# Interface changes in a nanobody directed at ribosomal protein uS11

The nanobody covered a patch of β-strands and an adjoining loop on uS11, a protein of the bacterial small ribosomal subunit. All structures and effects were computed by modelling and comparing complexes, and none was measured.

Target sequence: MAKKGVQQKSKKKKAAPEKAVVHIHSTFNNTIITLTDTEGRPIIWSSSGSVGFKGTKKGTPYAAQLASDRLAKEALSLGVKRVDVYVKGPGSGRESAIRALQAAGLNVETIKDVTPIPHNGCRPKKKRF

Starting nanobody: EVQLVESGGGVVQPGRSLRLSCAASGFTLSDSRLSWVRQAPGKGLEWIGDILPIDIKFYNPSLKSLVTISRDDSTNTLYLQMNSLRAEDTAIYYCAKHGPRIAGEPDLWGKGTLVTVSS

Structure prediction before any mutation:
Amino acid sequence: MAKKGVQQKSKKKKAAPEKAVVHIHSTFNNTIITLTDTEGRPIIWSSSGSVGFKGTKKGTPYAAQLASDRLAKEALSLGVKRVDVYVKGPGSGRESAIRALQAAGLNVETIKDVTPIPHNGCRPKKKRF
Amino acid sequence: EVQLVESGGGVVQPGRSLRLSCAASGFTLSDSRLSWVRQAPGKGLEWIGDILPIDIKFYNPSLKSLVTISRDDSTNTLYLQMNSLRAEDTAIYYCAKHGPRIAGEPDLWGKGTLVTVSS
């Protein structure tokens, strides 16, 4: 039972909460994936660099998939079951990272793109697409 | 030798601002997850915030409006800017380094710098 979180009768080992947040930060040169609690405190993180990719290859979908898969497996081992996902940035690995979380067995409850948009007036408001 | 050294602590009046420094040697800050943490007298450790590569930042929500974490890669130095200081901000302030796959506690701590907020 993860109800009480990190403080218990005999051990002071801090465990991850059952519900957590995954932050995917994607650039042209890197994908960084961070697991936080619901207050935003990082628990673990992974990057495409930490899984062995270099240069612009760190921004690829495959690199993002591997980094995300590694993070997801570690999160599950810490007791995380359910996540909200926040995605930020223009990189090509965003969807691959999200799919890897799901494929590893995390229950992805929401996905929110928080990439800053320059302004909403660049295109007609009444578009059919 | 790999180490972190905090500085900039001291006695400061309520309402004032203070900037703490954390100098790193033996490793590159820009590739690391780094934390600021404090411990008030008689209390446990309180997380202030983290900075990760590419300037990704996370803050304790209760402190978010009062603090800013930054990093100067050219001097390999981490900073904590604190504004509108209160007596309850009196604490030993630590910087710390994490590994990318280590859950829980940081793997390297500084020795701390004392900040006392009092009239």
């Amino acid at each position: 039972m993860a109800k009480k979180g990190v403080q218990q009768k005999s051990k002071k080992k801090k465990a991850a909460p059952e519900k957590a947040v995954v932050h995917i930060h994607s650039t042209f040169n890197n994908t960084i994936i961070t697991l936080t609690d619901t207050e935003g405190r990082p628990i673990i993180w992974s990057s495409s660099g930490s899984v062995g990719f270099k240069g612009t290859k760190k921004g690829t979908p495959y690199a993002a998939q591997l980094a995300s898969d590694r993070l997801a497996k570690e999160a599950l081992s810490l007791g995380v079951k359910r996540v909200d996902v926040y995605v930020k940035g223009p990189g090509s690995g965003r969807e691959s990272a999200i799919r890897a979380l799901q494929a590893a067995g995390l229950n992805v409850e929401t996905i929110k793109d928080v990439t800053p948009i320059p302004h909403n007036g660049c295109r007609p408001k009444k578009k059919r697409f | 030798e790999v180490q972190l050294v905090e500085s900039g602590g001291g006695v400061v009046q309520p309402g004032r601002s203070l900037r703490l420094s954390c100098a790193a040697s033996g490793f590159t800050l820009s590739d690391s997850r780094l934390s600021w943490v404090r411990q008030a007298p008689g209390k446990g450790l309180e997380w202030i915030g983290d900075i990760l590569p590419i300037d990704i930042k996370f803050y304790n929500p209760s402190l978010k409006s009062l603090v800013t974490i930054s990093r100067d890669d050219s001097t390999n130095t981490l900073y904590l800017q604190m504004n509108s200081l209160r007596a309850e901000d009196t604490a030993i302030y630590y910087c710390a380094k994490h590994g990318p796959r280590i859950a829980g506690e940081p793997d390297l701590w500084g020795k701390g710098t004392l900040v006392t907020v009092s009239s």

Numbering ran sequentially along each chain, not by an antibody scheme. Initially, the binder's CDR2 lay across the target's strands, while its Arg33 and Trp47 met the loop at target Pro42. Each step altered the best binder so far, called the parent.

## 1. Positions 54, 56 and 101

The binder received tyrosine in place of Ile54, asparagine in place of Ile56 and histidine in place of Arg101. Both isoleucines had touched target Ile32, Ile56 also target His25, and Arg101 had grazed target Trp45. Evaluated for predicted binding, the combination was strongly unfavorable. Tyr54 hydrogen-bonded to target Asn30, but the binder shifted and Asn56 made only glancing contacts, suggesting a loss of hydrophobic packing.

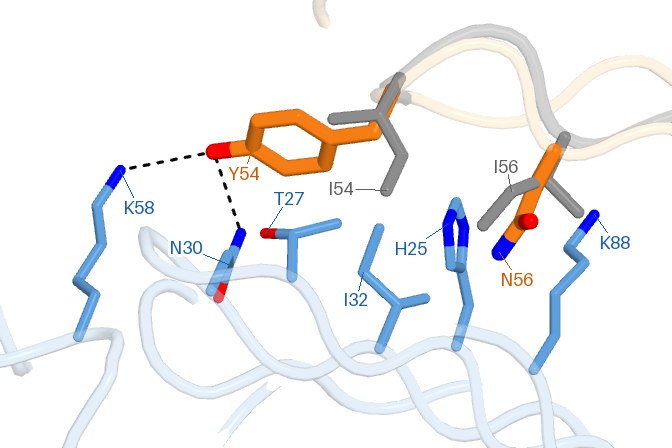
Tyrosine and asparagine (orange) in place of Ile54 and Ile56 (gray), with target His25, Asn30 and Ile32 (blue). Only one of the repeated predictions is pictured each time, with dashes for its possible hydrogen bonds; the text counts only contacts that most of the models share.

## 2. Positions 101 and 104

Proline went in place of Arg101 and arginine in place of Gly104, which had brushed target Trp45 and Ile43, respectively. This variant's modelled hold was stronger, and it became the parent. In a shifted pose, Pro101 formed a backbone hydrogen bond with target Trp45 and rested against it and target Ser50. Arg104 bonded to the backbone of target Lys14 and lay against target Ile43 and Leu78. Either change may have helped anchor CDR3.

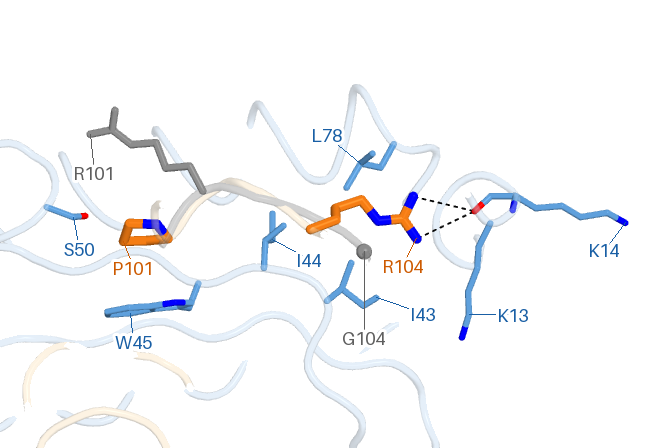
Proline and arginine in place of Arg101 and Gly104, with target Lys14, Ile43 and Trp45.

## 3. Positions 104 and 105

Isoleucine was tried in place of Arg104, which had reached target Lys14, Ile43 and Leu78, with asparagine in place of Glu105, which had no steady partner. The variant was expected to bind about as tightly as the parent, which was retained. Ile104 touched only target Leu78, so arginine's hydrogen bond seemed dispensable.

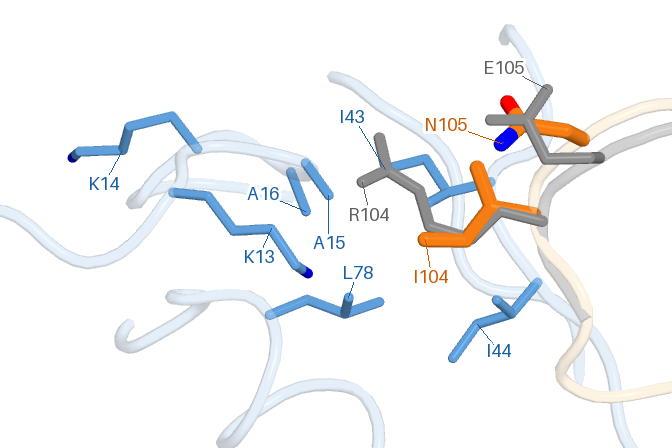
Isoleucine and asparagine in place of Arg104 and Glu105, with target Lys14 and Leu78.

## 4. Positions 50 and 58

Threonine went in place of Asp50 and tyrosine in place of Phe58. Both originals had touched target Pro42, and Phe58 also target His23, Thr34 and Thr36. On this prediction, the changes made binding much weaker. The new residues kept those partners, although binder Leu52 lost target Thr34. The contacts scarcely explained so large an effect.

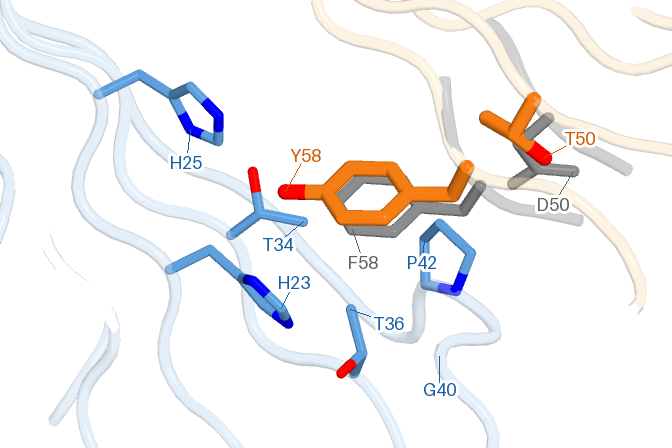
Tyrosine and threonine in place of Phe58 and Asp50, with target Thr34 and Pro42.

## 5. Positions 58, 101 and 104

This step put serine in place of Phe58, leucine in place of Pro101 and tyrosine in place of Arg104, whose target partners had included His23, Trp45 and Lys14, respectively. Here, computed binding got worse. Ser58 retained only target Pro42, while the shifted CDR3 gained backbone hydrogen bonds to target Ile43 and Trp45. Losing the broad phenyl ring may have outweighed those gains.

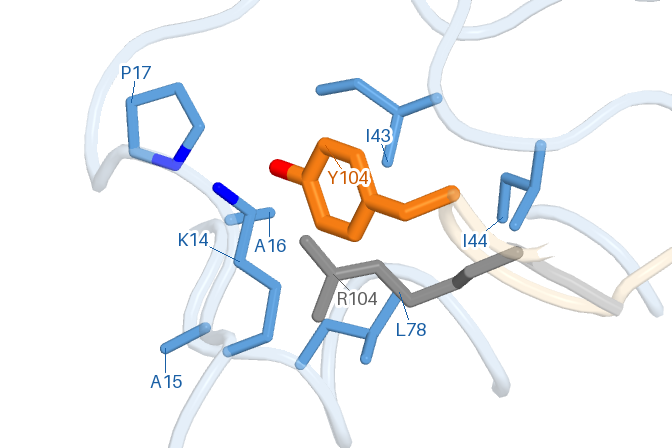
Tyrosine in place of Arg104, with target Lys14 and Ile43.

## 6. Positions 53 and 101

Phenylalanine in place of Pro53 and valine in place of Pro101 altered two neighbors of target Trp45. The predicted effect on binding was highly unfavorable. No reliable pose emerged, so contacts could not supply a reason.

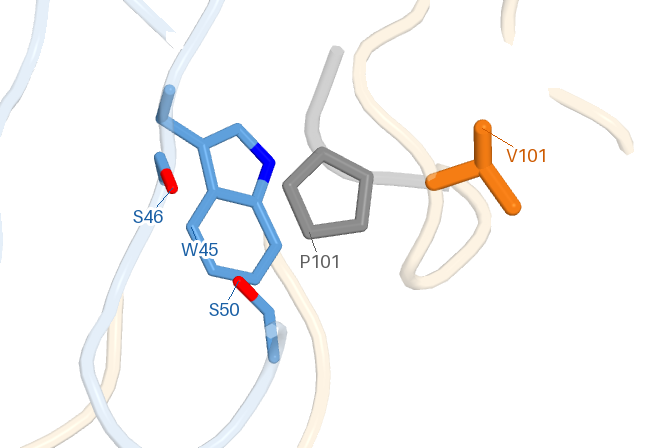
Valine in place of Pro101, with target Trp45 and Ser50.

## 7. Positions 53, 101 and 105

Isoleucine went in place of Pro53 and valine in place of Pro101, both beside target Trp45, with aspartate in place of the unengaged Glu105. The modelled hold was far weaker. Ile53 and Val101 still touched target Trp45, but the binder moved and its Ile102 lost a backbone hydrogen bond to that residue. The prolines, which restrict backbone rotation, may have maintained useful loop shapes.

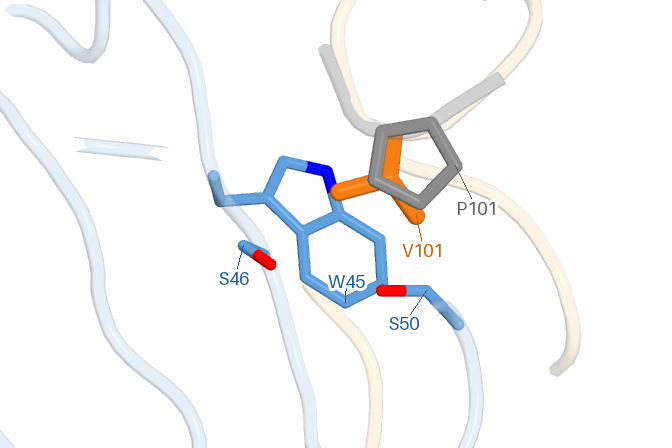
Valine in place of Pro101, with target Trp45, Ser46 and Ser50.

## 8. Positions 53 and 104

Glutamate was introduced in place of Pro53, which had touched target Trp45, and serine in place of Arg104, which had reached target Lys14, Ile43 and Leu78. The variant was expected to bind much more weakly than the parent. Glu53 exchanged Trp45 for target Ile32 and a hydrogen bond to target Asn30, while Ser104 kept only Ile43. The new bond apparently could not offset the losses.

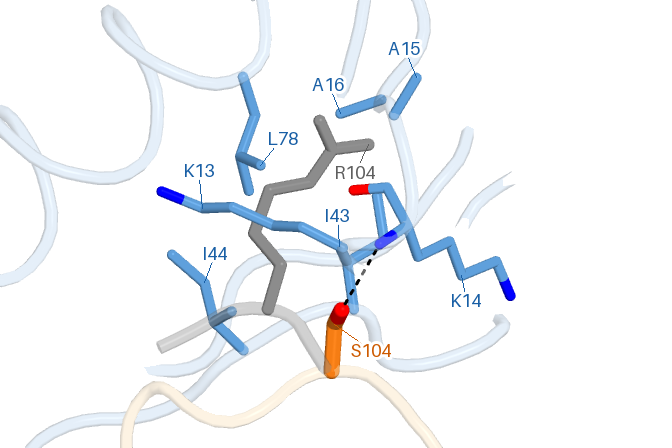
Serine in place of Arg104, with target Lys14, Ile43 and Leu78.

## 9. Positions 50, 52 and 101

The binder received tyrosine in place of Asp50, glutamine in place of Leu52 and tryptophan in place of Pro101. Their respective target partners had been Pro42; Thr34 and Trp45; and Trp45 and Ser50. By prediction, these changes greatly weakened binding. Gln52 hydrogen-bonded to target Thr34, but the pose shifted, and binder Trp101 and Arg33 lacked the parent's bonds to the target backbone. Added bulk may have displaced the binder.

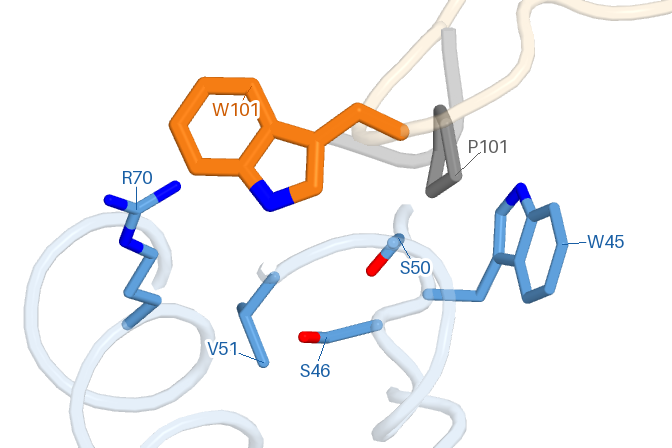
Tryptophan in place of Pro101, with target Trp45, Ser50 and Arg70.

## 10. Positions 50, 58 and 101

Tryptophan went in place of Asp50 and histidine in place of Phe58, both neighbors of target Pro42, with tyrosine in place of Pro101, beside target Trp45. For this combination, computed binding got far worse. The model could not place the binder with confidence, leaving crowding only a conjecture.

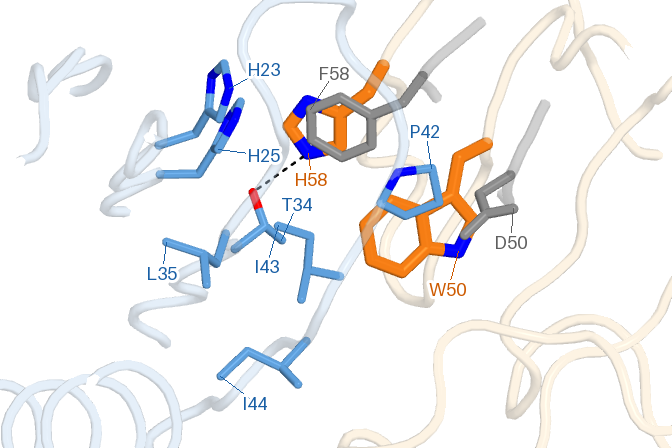
Histidine and tryptophan in place of Phe58 and Asp50, with target His23 and Pro42.

## 11. Positions 52 and 58

Threonine in place of Leu52 and histidine in place of Phe58 altered two residues resting on target Thr34. The pair was judged very unfavorable for predicted binding. The pose was uncertain, although more polar side chains may have suited this packed patch poorly.

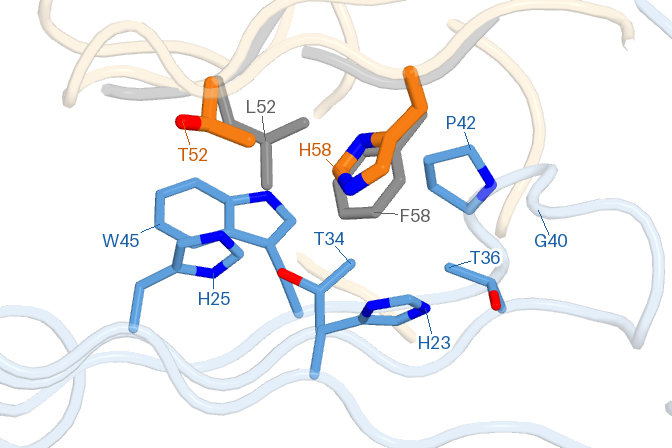
Histidine and threonine in place of Phe58 and Leu52, overlaid on the parent's pose, with target Thr34 and Trp45.

## 12. Positions 53 and 58

Threonine went in place of Pro53, beside target Trp45, and tyrosine in place of Phe58, over target His23, Thr34, Thr36 and Pro42. The binder's predicted hold was much weaker. Those contacts survived and Tyr58 added a hydrogen bond to target Thr34, though binder Ile102 lost target Arg70. Burying a hydroxyl or loosening CDR2 may have been costly, but the contacts did not settle this.

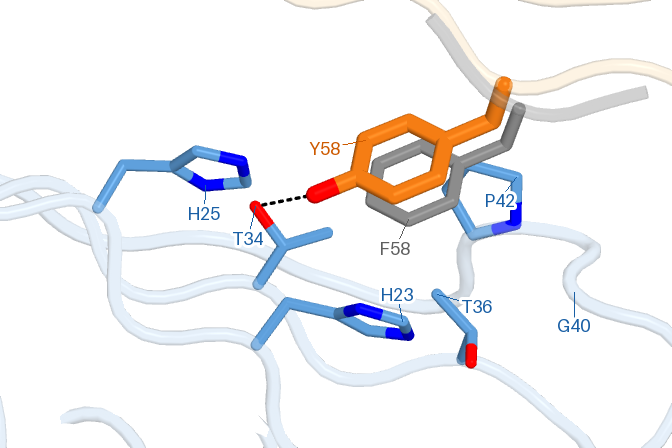
Tyrosine in place of Phe58, with target His23, Thr34 and Pro42.

## 13. Positions 52 and 101

Aspartate was tried in place of Leu52 and serine in place of Pro101, both of which had leaned on target Trp45. This variant was expected to bind far less tightly. Asp52 hydrogen-bonded to target His25 in a shifted pose, Ser101 made only faint contact, and binder Arg33 lost its bonds to the target backbone. Small polar groups probably covered the tryptophan poorly.

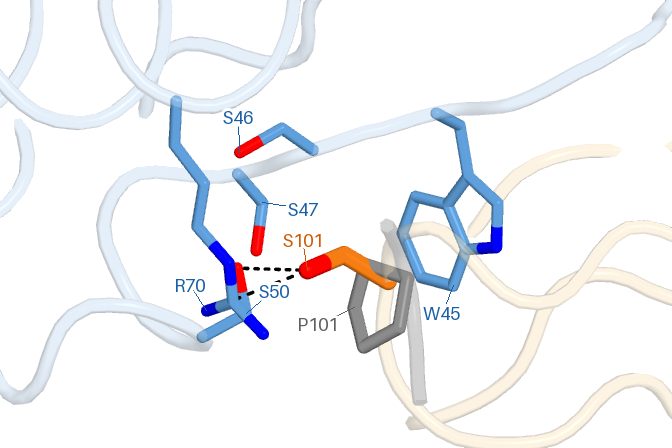
Serine in place of Pro101, with target Trp45 and Ser50.

## 14. Positions 31 and 54

Glutamate went in place of both Asp31, which had grazed target Trp45, and Ile54, which had touched target Ile32. On this prediction, the changes made binding stronger, and the variant became the parent. Glu31 remained peripheral, whereas Glu54 kept Ile32 and hydrogen-bonded to target Asn30. Its nonpolar stem and polar tip plausibly suited these neighbors, though neither change was tested alone.

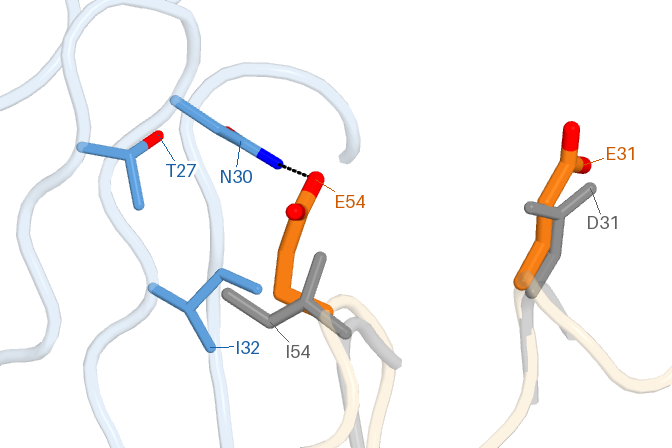
Glutamates in place of Ile54 and Asp31, with target Asn30 and Ile32.

## 15. Positions 58 and 59

Leucine went in place of Phe58, which had spanned target His23, Thr34, Thr36 and Pro42, and proline in place of Tyr59, which had brushed target Glu39. In this case, modelled binding got much worse. Leu58 lost target His23 and Thr36, and binder Leu52 lost target Thr34. Leucine probably covered too little surface, and proline may have distorted the backbone.

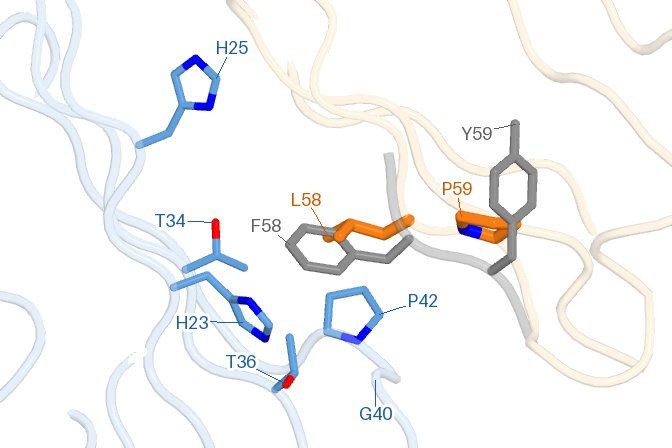
Leucine and proline in place of Phe58 and Tyr59, with target His23, Thr34 and Thr36.

## 16. Positions 32, 98 and 100

Tyrosine went in place of both Ser32 and His98, and serine in place of Pro100, none of which had steady target contact in the parent. The predicted effect on binding was favorable, and the changes were kept. Tyr32 stayed unengaged, Tyr98 grazed target Arg41 and Ser100 brushed target Trp45. Binder Arg33 approached the like-charged target Arg41, and binder Arg104 lost target Leu78. These contacts did not explain the gain.

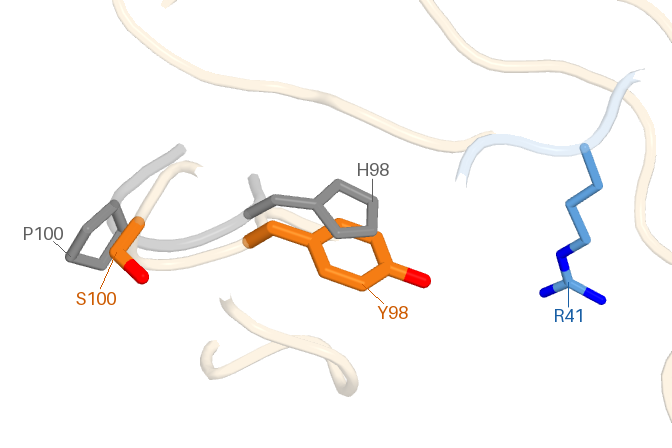
Tyrosine and serine in place of His98 and Pro100, with target Arg41.

## What the predictions favored

The best design combined steps 2, 14 and 16. Its interface was confidently modelled, and its predicted binding was far better than at the start.

Final nanobody: EVQLVESGGGVVQPGRSLRLSCAASGFTLSEYRLSWVRQAPGKGLEWIGDILPEDIKFYNPSLKSLVTISRDDSTNTLYLQMNSLRAEDTAIYYCAKYGSPIAREPDLWGKGTLVTVSS

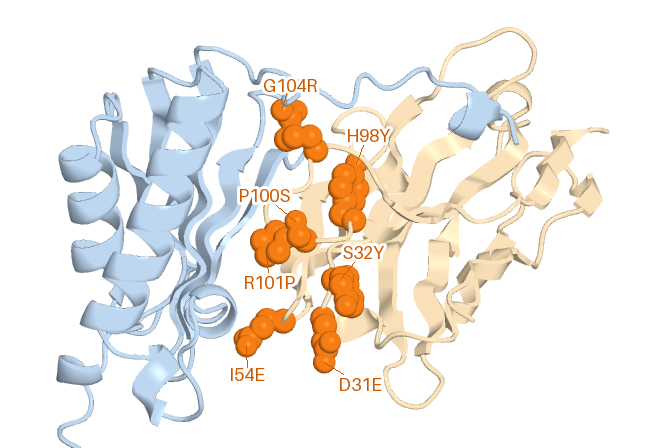
The final complex, with the target pale blue, the binder pale orange and side chains differing from the start as orange spheres.

The predictions favored a hydrophobic CDR2 surface, with binder Leu52, Pro53, Ile56 and Phe58 over the target's strands and Glu54 offering a polar tip to target Asn30. Binder Arg33, Trp47 and Asp50 gathered around target Pro42. In CDR3, Pro101 paired with the backbone of target Trp45, and Ile102 touched target Glu74. Binder Arg104 and Glu105 engaged target Lys14, the latter through a salt bridge, although both had earlier tolerated replacement.

Because changes came in groups, individual contributions remained inferences. Still, every variant replacing binder Asp50, Leu52, Pro53, Ile56, Phe58 or Pro101 fared worse. The predictions thus argued against removing these prolines, adding bulk at positions 50 and 101, or trading nonpolar packing for extra hydrogen bonds.